# Designing a minibinder for bacterial gamma-glutamylcyclotransferase

The binder covers a patch of bacterial gamma-glutamylcyclotransferase formed mainly by one face of a helix and the loops beside it. The helix presents both nonpolar and charged side chains, while the loops offer several polar groups.

Target sequence: MPTTTIFFYGLFMDQALLTGKGFSPEYVGPAVLPDYHIHIGNRATLVRSPSSKTYGIAMRLRDEEALDLYAEPSVSDYAAEDVRIELLETGELVAAVCYNLPADGGLEGTNPVYAMRLAELVTALGFEASYAREIAAFGGAIGPRT

Starting binder, 87 residues: SEALRELREAAERMGFDEFMRYVLEVYDKYGLSDEEIKELLKEVAETSGLMEGLDVNQFKSAEAAVEFLRAYKAGDYERALRIYRGE

Predicted complex (target, then binder):
């Protein structure tokens, strides 16, 4: 069965979300994508940014599952982008795909709920605290009270 | 329904922050019950990426969904997330 290694950097890093949708991802492991920076406006995407990095989870899906996942209306405007990632547990460089918004449509606005949920997820997944703080900053100060 | 049509059109043109506040405006404008507005949000989420960070079915009640929106409007995002998680 043909498969695709997908680098997930958003809420789909939570494998339970994927299994809850009826998919059977094969866990590959935590990874880093160099030269990309995560941006969270109204929605999350990656932007090429030399010397930056993005953490994520690599998983393998059957090609038809990957097509079905990104055919869902809520994410169907994301487009596949070929990347090379480094698996953190082994140092291995592997070919993968990530899904990003078009350059002209993905950077506006703010979504504090998404940012805070993602910051909690990357913390739970064991990524470094400075990365979680970068993510939370897209939603403004964590825990503002007025 | 007219409320659903307004919410779907708004979700196509507003950012997330503006949309969350607009949901409360529609709730008040049409005198909707908590159950009605929660159901409308579920239908919007089926077609809009703005709602990606919110699983409307996770709210423990319709009242919790409205309380989430009010906390969000007040800028109390930590409280909004606690409500969302059922805490």
């Amino acid at each position: 069965m043909p498969t695709t290694t997908i680098f997930f950097y958003g809420l789909f890093m939570d494998q339970a979300l994927l299994t809850g949708k009826g998919f059977s991802p094969e866990y590959v492991g935590p990874a880093v994508l160099p030269d990309y920076h995560i941006h969270i406006g109204n929605r999350a995407t990656l932007v090429r940014s030399p010397s930056s990095k993005t953490y994520g989870i690599a998983m393998r899906l059957r090609d038809e599952e990957a097509l079905d996942l990104y055919a869902e209306p809520s994410v169907s405007d994301y487009a596949a982008e070929d990347v090379r990632i480094e698996l953190l547990e082994t140092g291995e460089l592997v070919a993968a795909v990530c899904y990003n918004l078009p350059a002209d449509g993905g950077l506006e606005g703010t979504n504090p709920v998404y940012a805070m949920r993602l910051a909690e997820l990357v913390t739970a997944l064991g990524f470094e605290a400075s990365y979680a703080r970068e993510i939370a900053a897209f939603g403004g100060a964590i825990g503002p009270r007025t | 329904s007219e409320a659903l049509r307004e919410l779907r059109e708004a979700a196509e043109r507003m950012g997330f922050d503006e949309f969350m506040r607009y949901v409360l405006e529609v709730y008040d404008k049409y005198g909707l019950s908590d159950e009605e507005i929660k159901e409308l949000l579920k239908e919007v989420a089926e077609t809009s990426g703005l709602m990606e960070g919110l699983d409307v079915n996770q709210f423990k009640s319709a009242e919790a969904a409205v309380e989430f929106l009010r906390a969000y409007k007040a800028g109390d995002y930590e409280r909004a997330l606690r409500i969302y998680r059922g805490e």

All structures and outcomes here are computed, and none comes from a binding experiment. Each step mutates the incumbent, meaning the best binder so far.

## 1. Asp17Thr

What happens when threonine replaces an aspartate in the binder's second helix?

Prediction: Asp17Thr greatly reduces predicted binding. Both side chains only graze target Thr110, so the contacts do not explain the loss. The starting binder remains the incumbent.

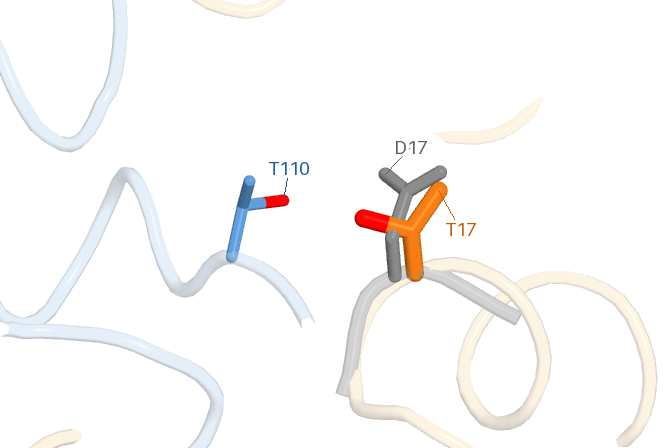
Asp17Thr beside target Thr110, with the old side chain gray, the new one orange and the target blue. The close-ups each come from a single predicted structure, whose polar contacts are dashed; the text follows the consensus of the predictions, so the two can differ.

## 2. Leu54Trp/Glu78Asp

How does a larger loop residue fare alongside a shorter acid in the fifth helix?

Prediction: With Leu54Trp/Glu78Asp, predicted binding is reduced. Tryptophan keeps the leucine's contact with target Val113. Aspartate, one carbon shorter than glutamate, loses the packing against target Met116 and only brushes Ala141 and Ile142. Lost reach may matter, but either mutation could be responsible.

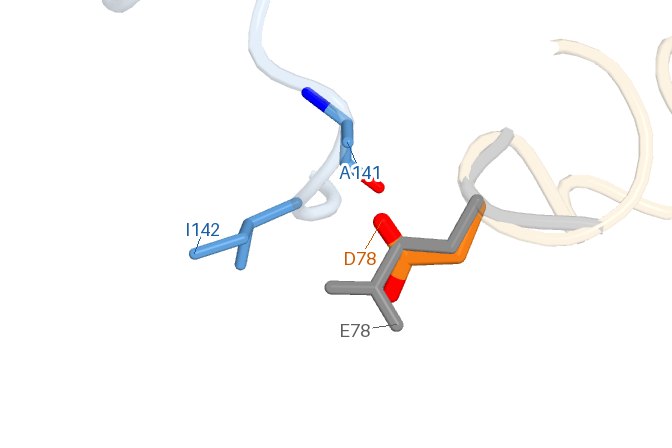
Glu78Asp near target Ala141 and Ile142, with the old binder laid onto the new pose.

## 3. Gly49Thr/Ala74Asn

What follows when two small residues become larger and polar?

Prediction: Gly49Thr/Ala74Asn sharply reduces predicted binding. The loop glycine skims target Arg43 and Ser74, whereas threonine rests against both and hydrogen-bonds to Arg43. Binder position 74 has no lasting contact either way. Elsewhere, binder Leu54 loses target Val113, so the new contacts may come at the expense of nonpolar packing.

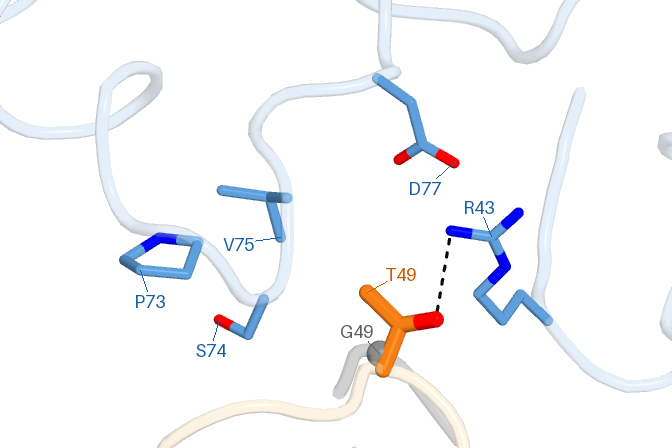
Gly49Thr among target Arg43, Pro73, Ser74, Val75 and Asp77.

## 4. Ala45Gln/Gln58Met

What do glutamine in the third helix and methionine in the following loop do?

Prediction: Ala45Gln/Gln58Met improves predicted binding and becomes the incumbent. The alanine lightly touches target Ser74, but neither new residue holds a steady target contact, and binder Tyr84 loses its hydrogen bond to target Arg117. The contacts leave this gain unexplained.

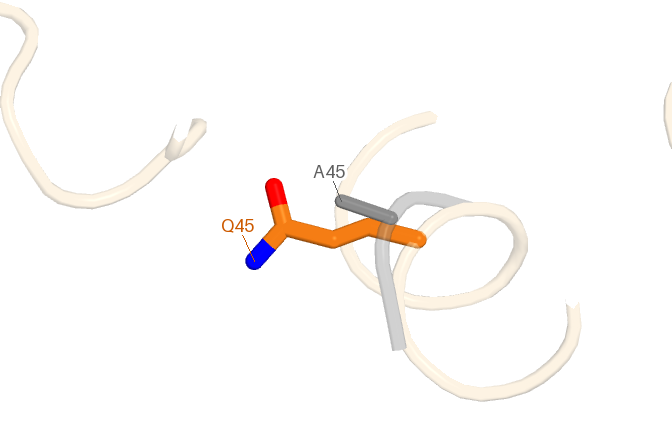
Ala45Gln, with no target residue close enough to draw.

## 5. Gly49Met/Gly53Phe

What if two loop glycines acquire large side chains?

Prediction: Predicted binding is greatly reduced by Gly49Met/Gly53Phe. In the incumbent, Gly49 lies lightly against target Arg43, Pro73 and Ser74, and the backbone of binder Gly53 hydrogen-bonds to target Arg117. The mutant cannot be placed reliably. The loop may need glycine's small size or flexibility at one or both positions.

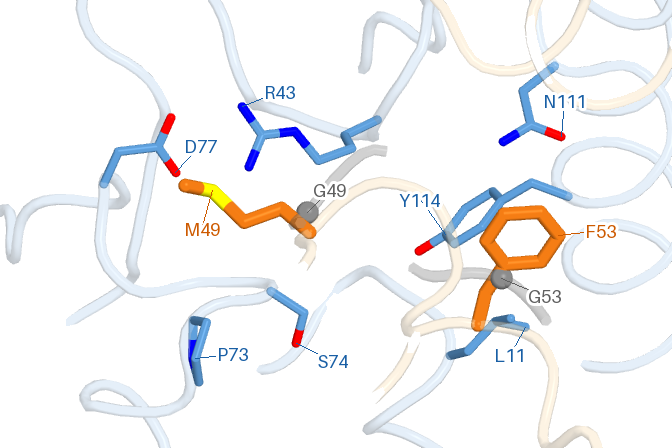
Gly49Met/Gly53Phe with target residues including Arg43, Pro73, Ser74 and Tyr114.

## 6. Asp17Thr/Glu52Met

How does threonine at position 17 fare when a loop glutamate also becomes methionine?

Prediction: Asp17Thr/Glu52Met reduces predicted binding. The threonine now hydrogen-bonds to target Thr110. Methionine keeps the glutamate's contact with target Tyr114, packs against Arg43, Ser74 and Tyr78, and bonds through its backbone to Asn111. However, its nonpolar side chain gives up the hydrogen bond to Tyr78, and binder Phe16 loses target Val113. Either loss might contribute.

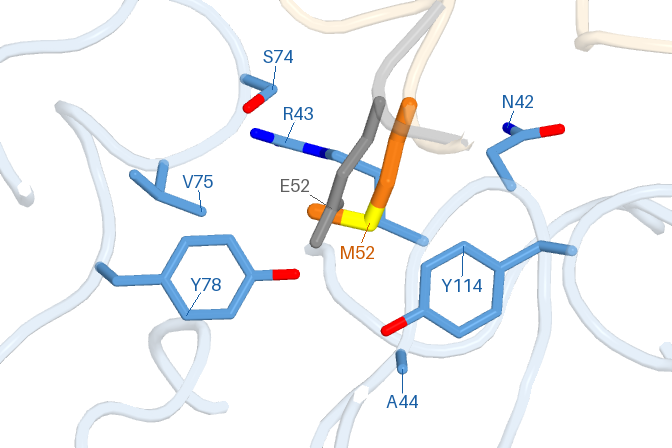
Glu52Met with target residues including Arg43, Ser74, Tyr78 and Tyr114.

## 7. Tyr72Met

What is the effect of exchanging a ring in the fourth helix for a flexible chain?

Prediction: Tyr72Met leaves predicted binding much reduced. The tyrosine covers target Pro112 and Val113, while methionine holds neither. New contacts from binder Asp17 to target Thr110 and from binder Leu81 to target Val113 do not compensate. The broad ring probably fits this nonpolar patch better.

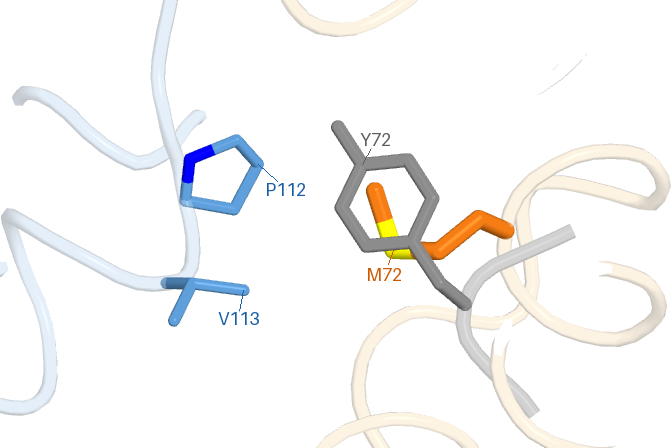
Tyr72Met beside target Pro112 and Val113.

## 8. Leu50Asn

Does it matter if a loop leucine turns polar?

Prediction: With Leu50Asn, predicted binding is essentially unchanged, and the incumbent stays. The leucine's packing against target Asn42 disappears, while binder Glu52 gains a hydrogen bond to target Ser74 and a backbone bond to target Asn111. These changes may offset each other.

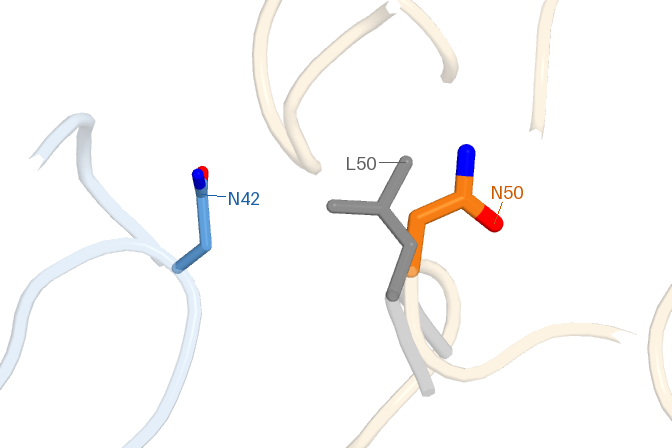
Leu50Asn near target Asn42.

## 9. Leu50Val

What does valine do at the same position?

Prediction: Leu50Val improves predicted binding and is carried forward. Again the contact with target Asn42 goes, and binder Glu52 gains the backbone bond to target Asn111. Since asparagine does this too, that bond alone cannot explain the gain. A nonpolar side chain branched near the backbone may favor a useful loop shape.

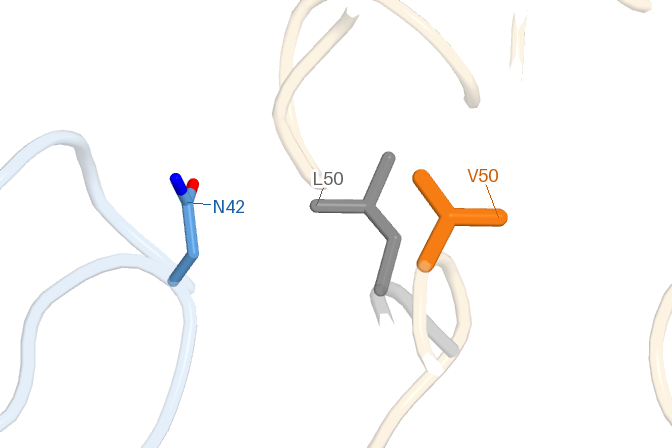
Leu50Val near target Asn42.

## 10. Glu52Lys/Leu54Tyr

How does the loop respond to a reversed charge and an added ring?

Prediction: Glu52Lys/Leu54Tyr strongly reduces predicted binding. Lysine retains the glutamate's contacts but brings positive charge next to target Arg43. Tyrosine loses the leucine's packing against target Val113 and only grazes Arg117, which also loses contact with binder Leu81. Repulsion and poorer packing are both plausible causes.

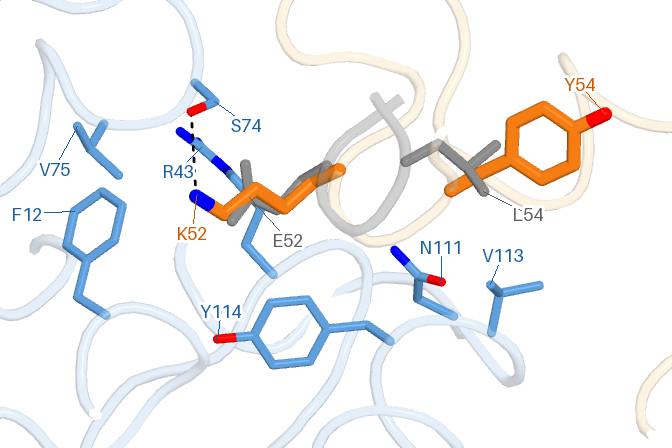
Glu52Lys/Leu54Tyr with target residues including Arg43, Ser74, Val113 and Tyr114.

## 11. Val50Ile/Glu52Gln

What comes of pairing a slightly larger branched residue with a neutral amide?

Prediction: Predicted binding is improved by Val50Ile/Glu52Gln, which becomes the incumbent. Isoleucine, like valine, makes no persistent target contact. Glutamine keeps the glutamate's contacts with target Arg43, Asn111 and Tyr114, and hydrogen-bonds to Tyr78 and the backbones of Ala44 and Ser74. An amide both donates and accepts hydrogen bonds, which may suit this site, although neither mutation is tested alone.

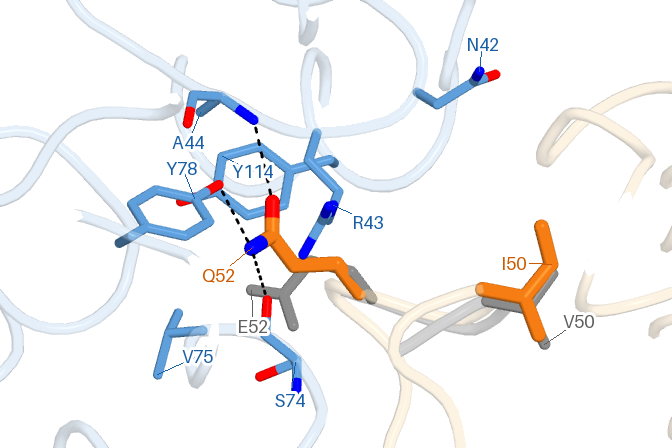
Val50Ile/Glu52Gln with target residues including Arg43, Ala44, Ser74, Tyr78 and Tyr114.

## 12. Gly15Asn/Arg85Lys

What if a loop glycine becomes asparagine while lysine replaces an arginine in the fifth helix?

Prediction: Under Gly15Asn/Arg85Lys, predicted binding is greatly reduced. Lysine preserves the salt bridge to target Glu120. Asparagine brushes target Asn42, as glycine does, and also Gly109. Nearby, binder Asp17 stops packing against target Thr110. These modest changes do not clearly account for so large a drop.

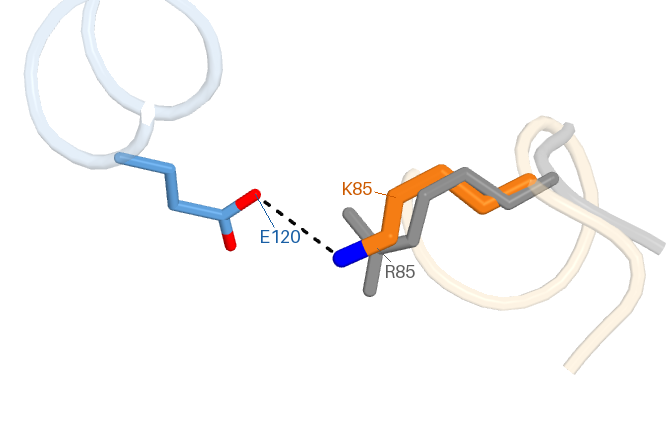
Arg85Lys beside target Glu120.

## 13. Phe16Pro

What does proline do in place of a phenylalanine in the second helix?

Prediction: Phe16Pro severely reduces predicted binding. The phenylalanine lies against target Asn111, Pro112 and Val113, and its backbone hydrogen-bonds to Asn42. No dependable arrangement emerges for the mutant. Proline lacks both the aromatic ring and a backbone NH, so it may disrupt both kinds of interaction.

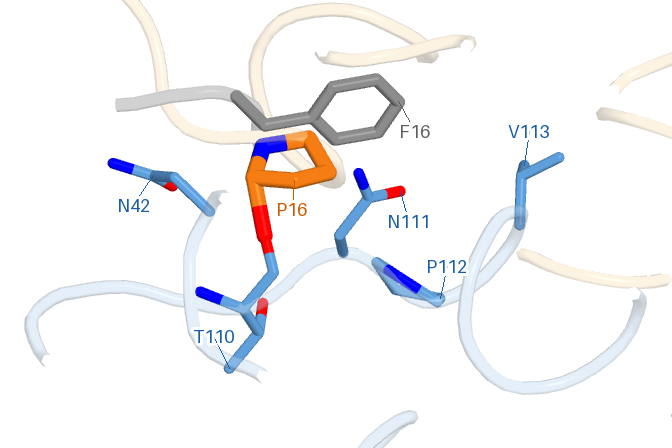
Phe16Pro with target Asn42, Thr110, Asn111, Pro112 and Val113.

## 14. Glu46Ile/Leu81Val

How do isoleucine in the third helix and valine in the fifth fare together?

Prediction: Glu46Ile/Leu81Val leaves predicted binding about unchanged and is not kept. Binder position 46 only skims target Pro73 with either residue. Valine maintains the leucine's packing against target Met116 and Arg117 and adds Val113, suggesting some tolerance for a smaller nonpolar side chain.

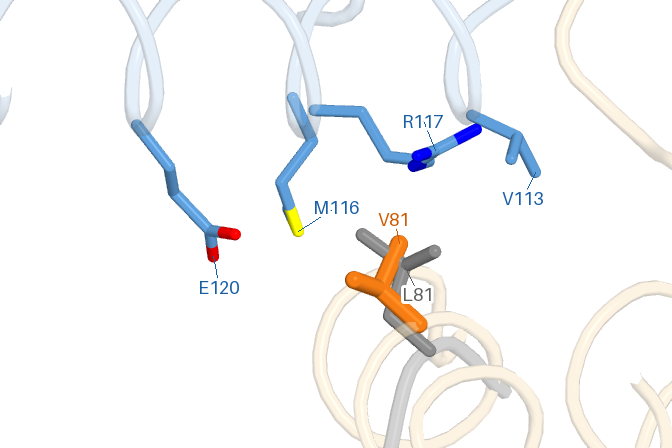
Leu81Val with target Val113, Met116, Arg117 and Glu120.

## 15. Leu54Tyr

What does tyrosine at position 54 do by itself?

Prediction: Leu54Tyr reduces predicted binding. As in step 10, packing against target Val113 gives way to a glancing contact with Arg117. Binder Phe16 also loses target Val113, and binder Tyr84 loses target Arg117. The ring may be too bulky here, consistent with the result for the tryptophan-containing pair in step 2.

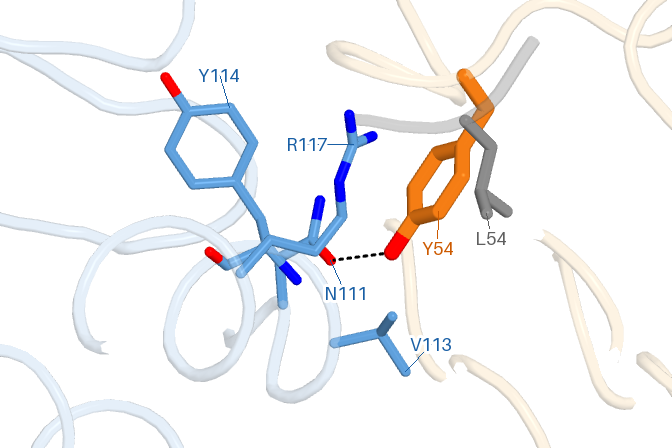
Leu54Tyr with target Asn111, Val113, Tyr114 and Arg117.

## 16. Gln52Tyr

How does tyrosine compare with glutamine at position 52?

Prediction: Predicted binding is roughly unchanged with Gln52Tyr, so glutamine stays. Tyrosine keeps the hydrogen bonds to target Ala44, Tyr78 and Asn111 and adds one to Tyr114, but loses Ser74. Among other shifts, binder Tyr77 gains target Val113 as binder Leu54 loses it, and binder Arg85 nears the like-charged target Arg117. Gains and losses appear to balance.

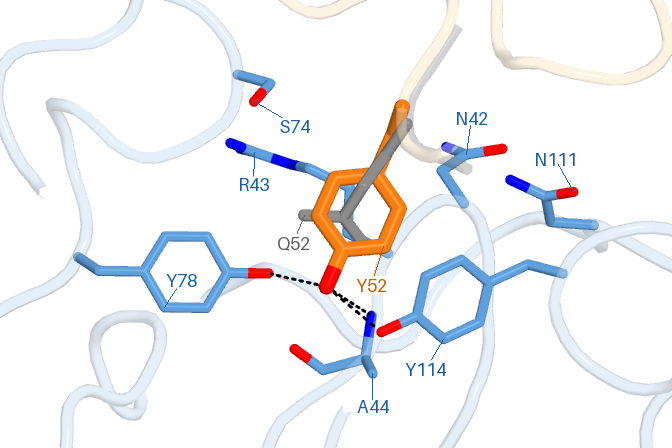
Gln52Tyr with target residues including Ala44, Ser74, Tyr78, Asn111 and Tyr114.

## The best design and what the target wants

The overall best is the incumbent from step 11, Ala45Gln/Leu50Ile/Glu52Gln/Gln58Met relative to the start. Its predicted binding is greatly improved, and its interface is modelled with confidence.

Final sequence: SEALRELREAAERMGFDEFMRYVLEVYDKYGLSDEEIKELLKEVQETSGIMQGLDVNMFKSAEAAVEFLRAYKAGDYERALRIYRGE

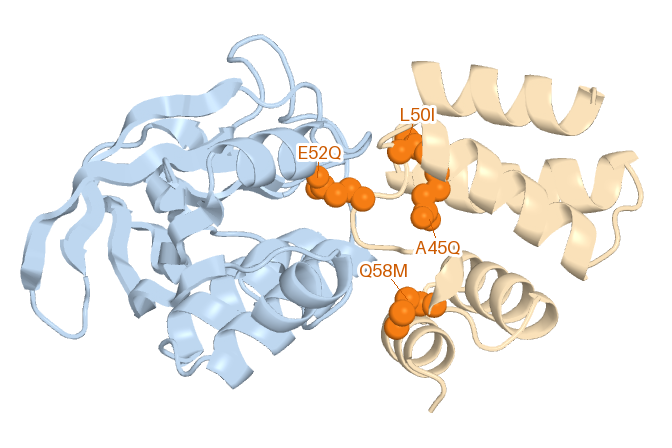
The final complex, with the target pale blue, the binder pale orange and side chains that differ from the start as orange spheres.

The predictions favor nonpolar cover for the target helix. The rings of binder Phe16 and Tyr72 meet target Pro112 and Val113, supported by binder Leu54, Phe68 and Tyr77. Further along, binder Glu78, Leu81 and Tyr84 together cover target Met116 and Arg117, and binder Arg85 pairs with target Glu120.

In the binder loop, they favor a hydrogen-bonding side chain at position 52, with neutral glutamine or tyrosine reaching target Ala44 and Tyr78. Valine or isoleucine suits binder position 50 despite making no steady contact, and binder Gly53 supplies a backbone bond to target Arg117.

They disfavor proline at binder position 16, threonine at 17, tyrosine at 54 and methionine at 72. Enlarging the glycines at 15, 49 and 53, shortening Glu78, or placing lysine at 52 or 85 also looks risky, though that evidence comes only from paired mutations.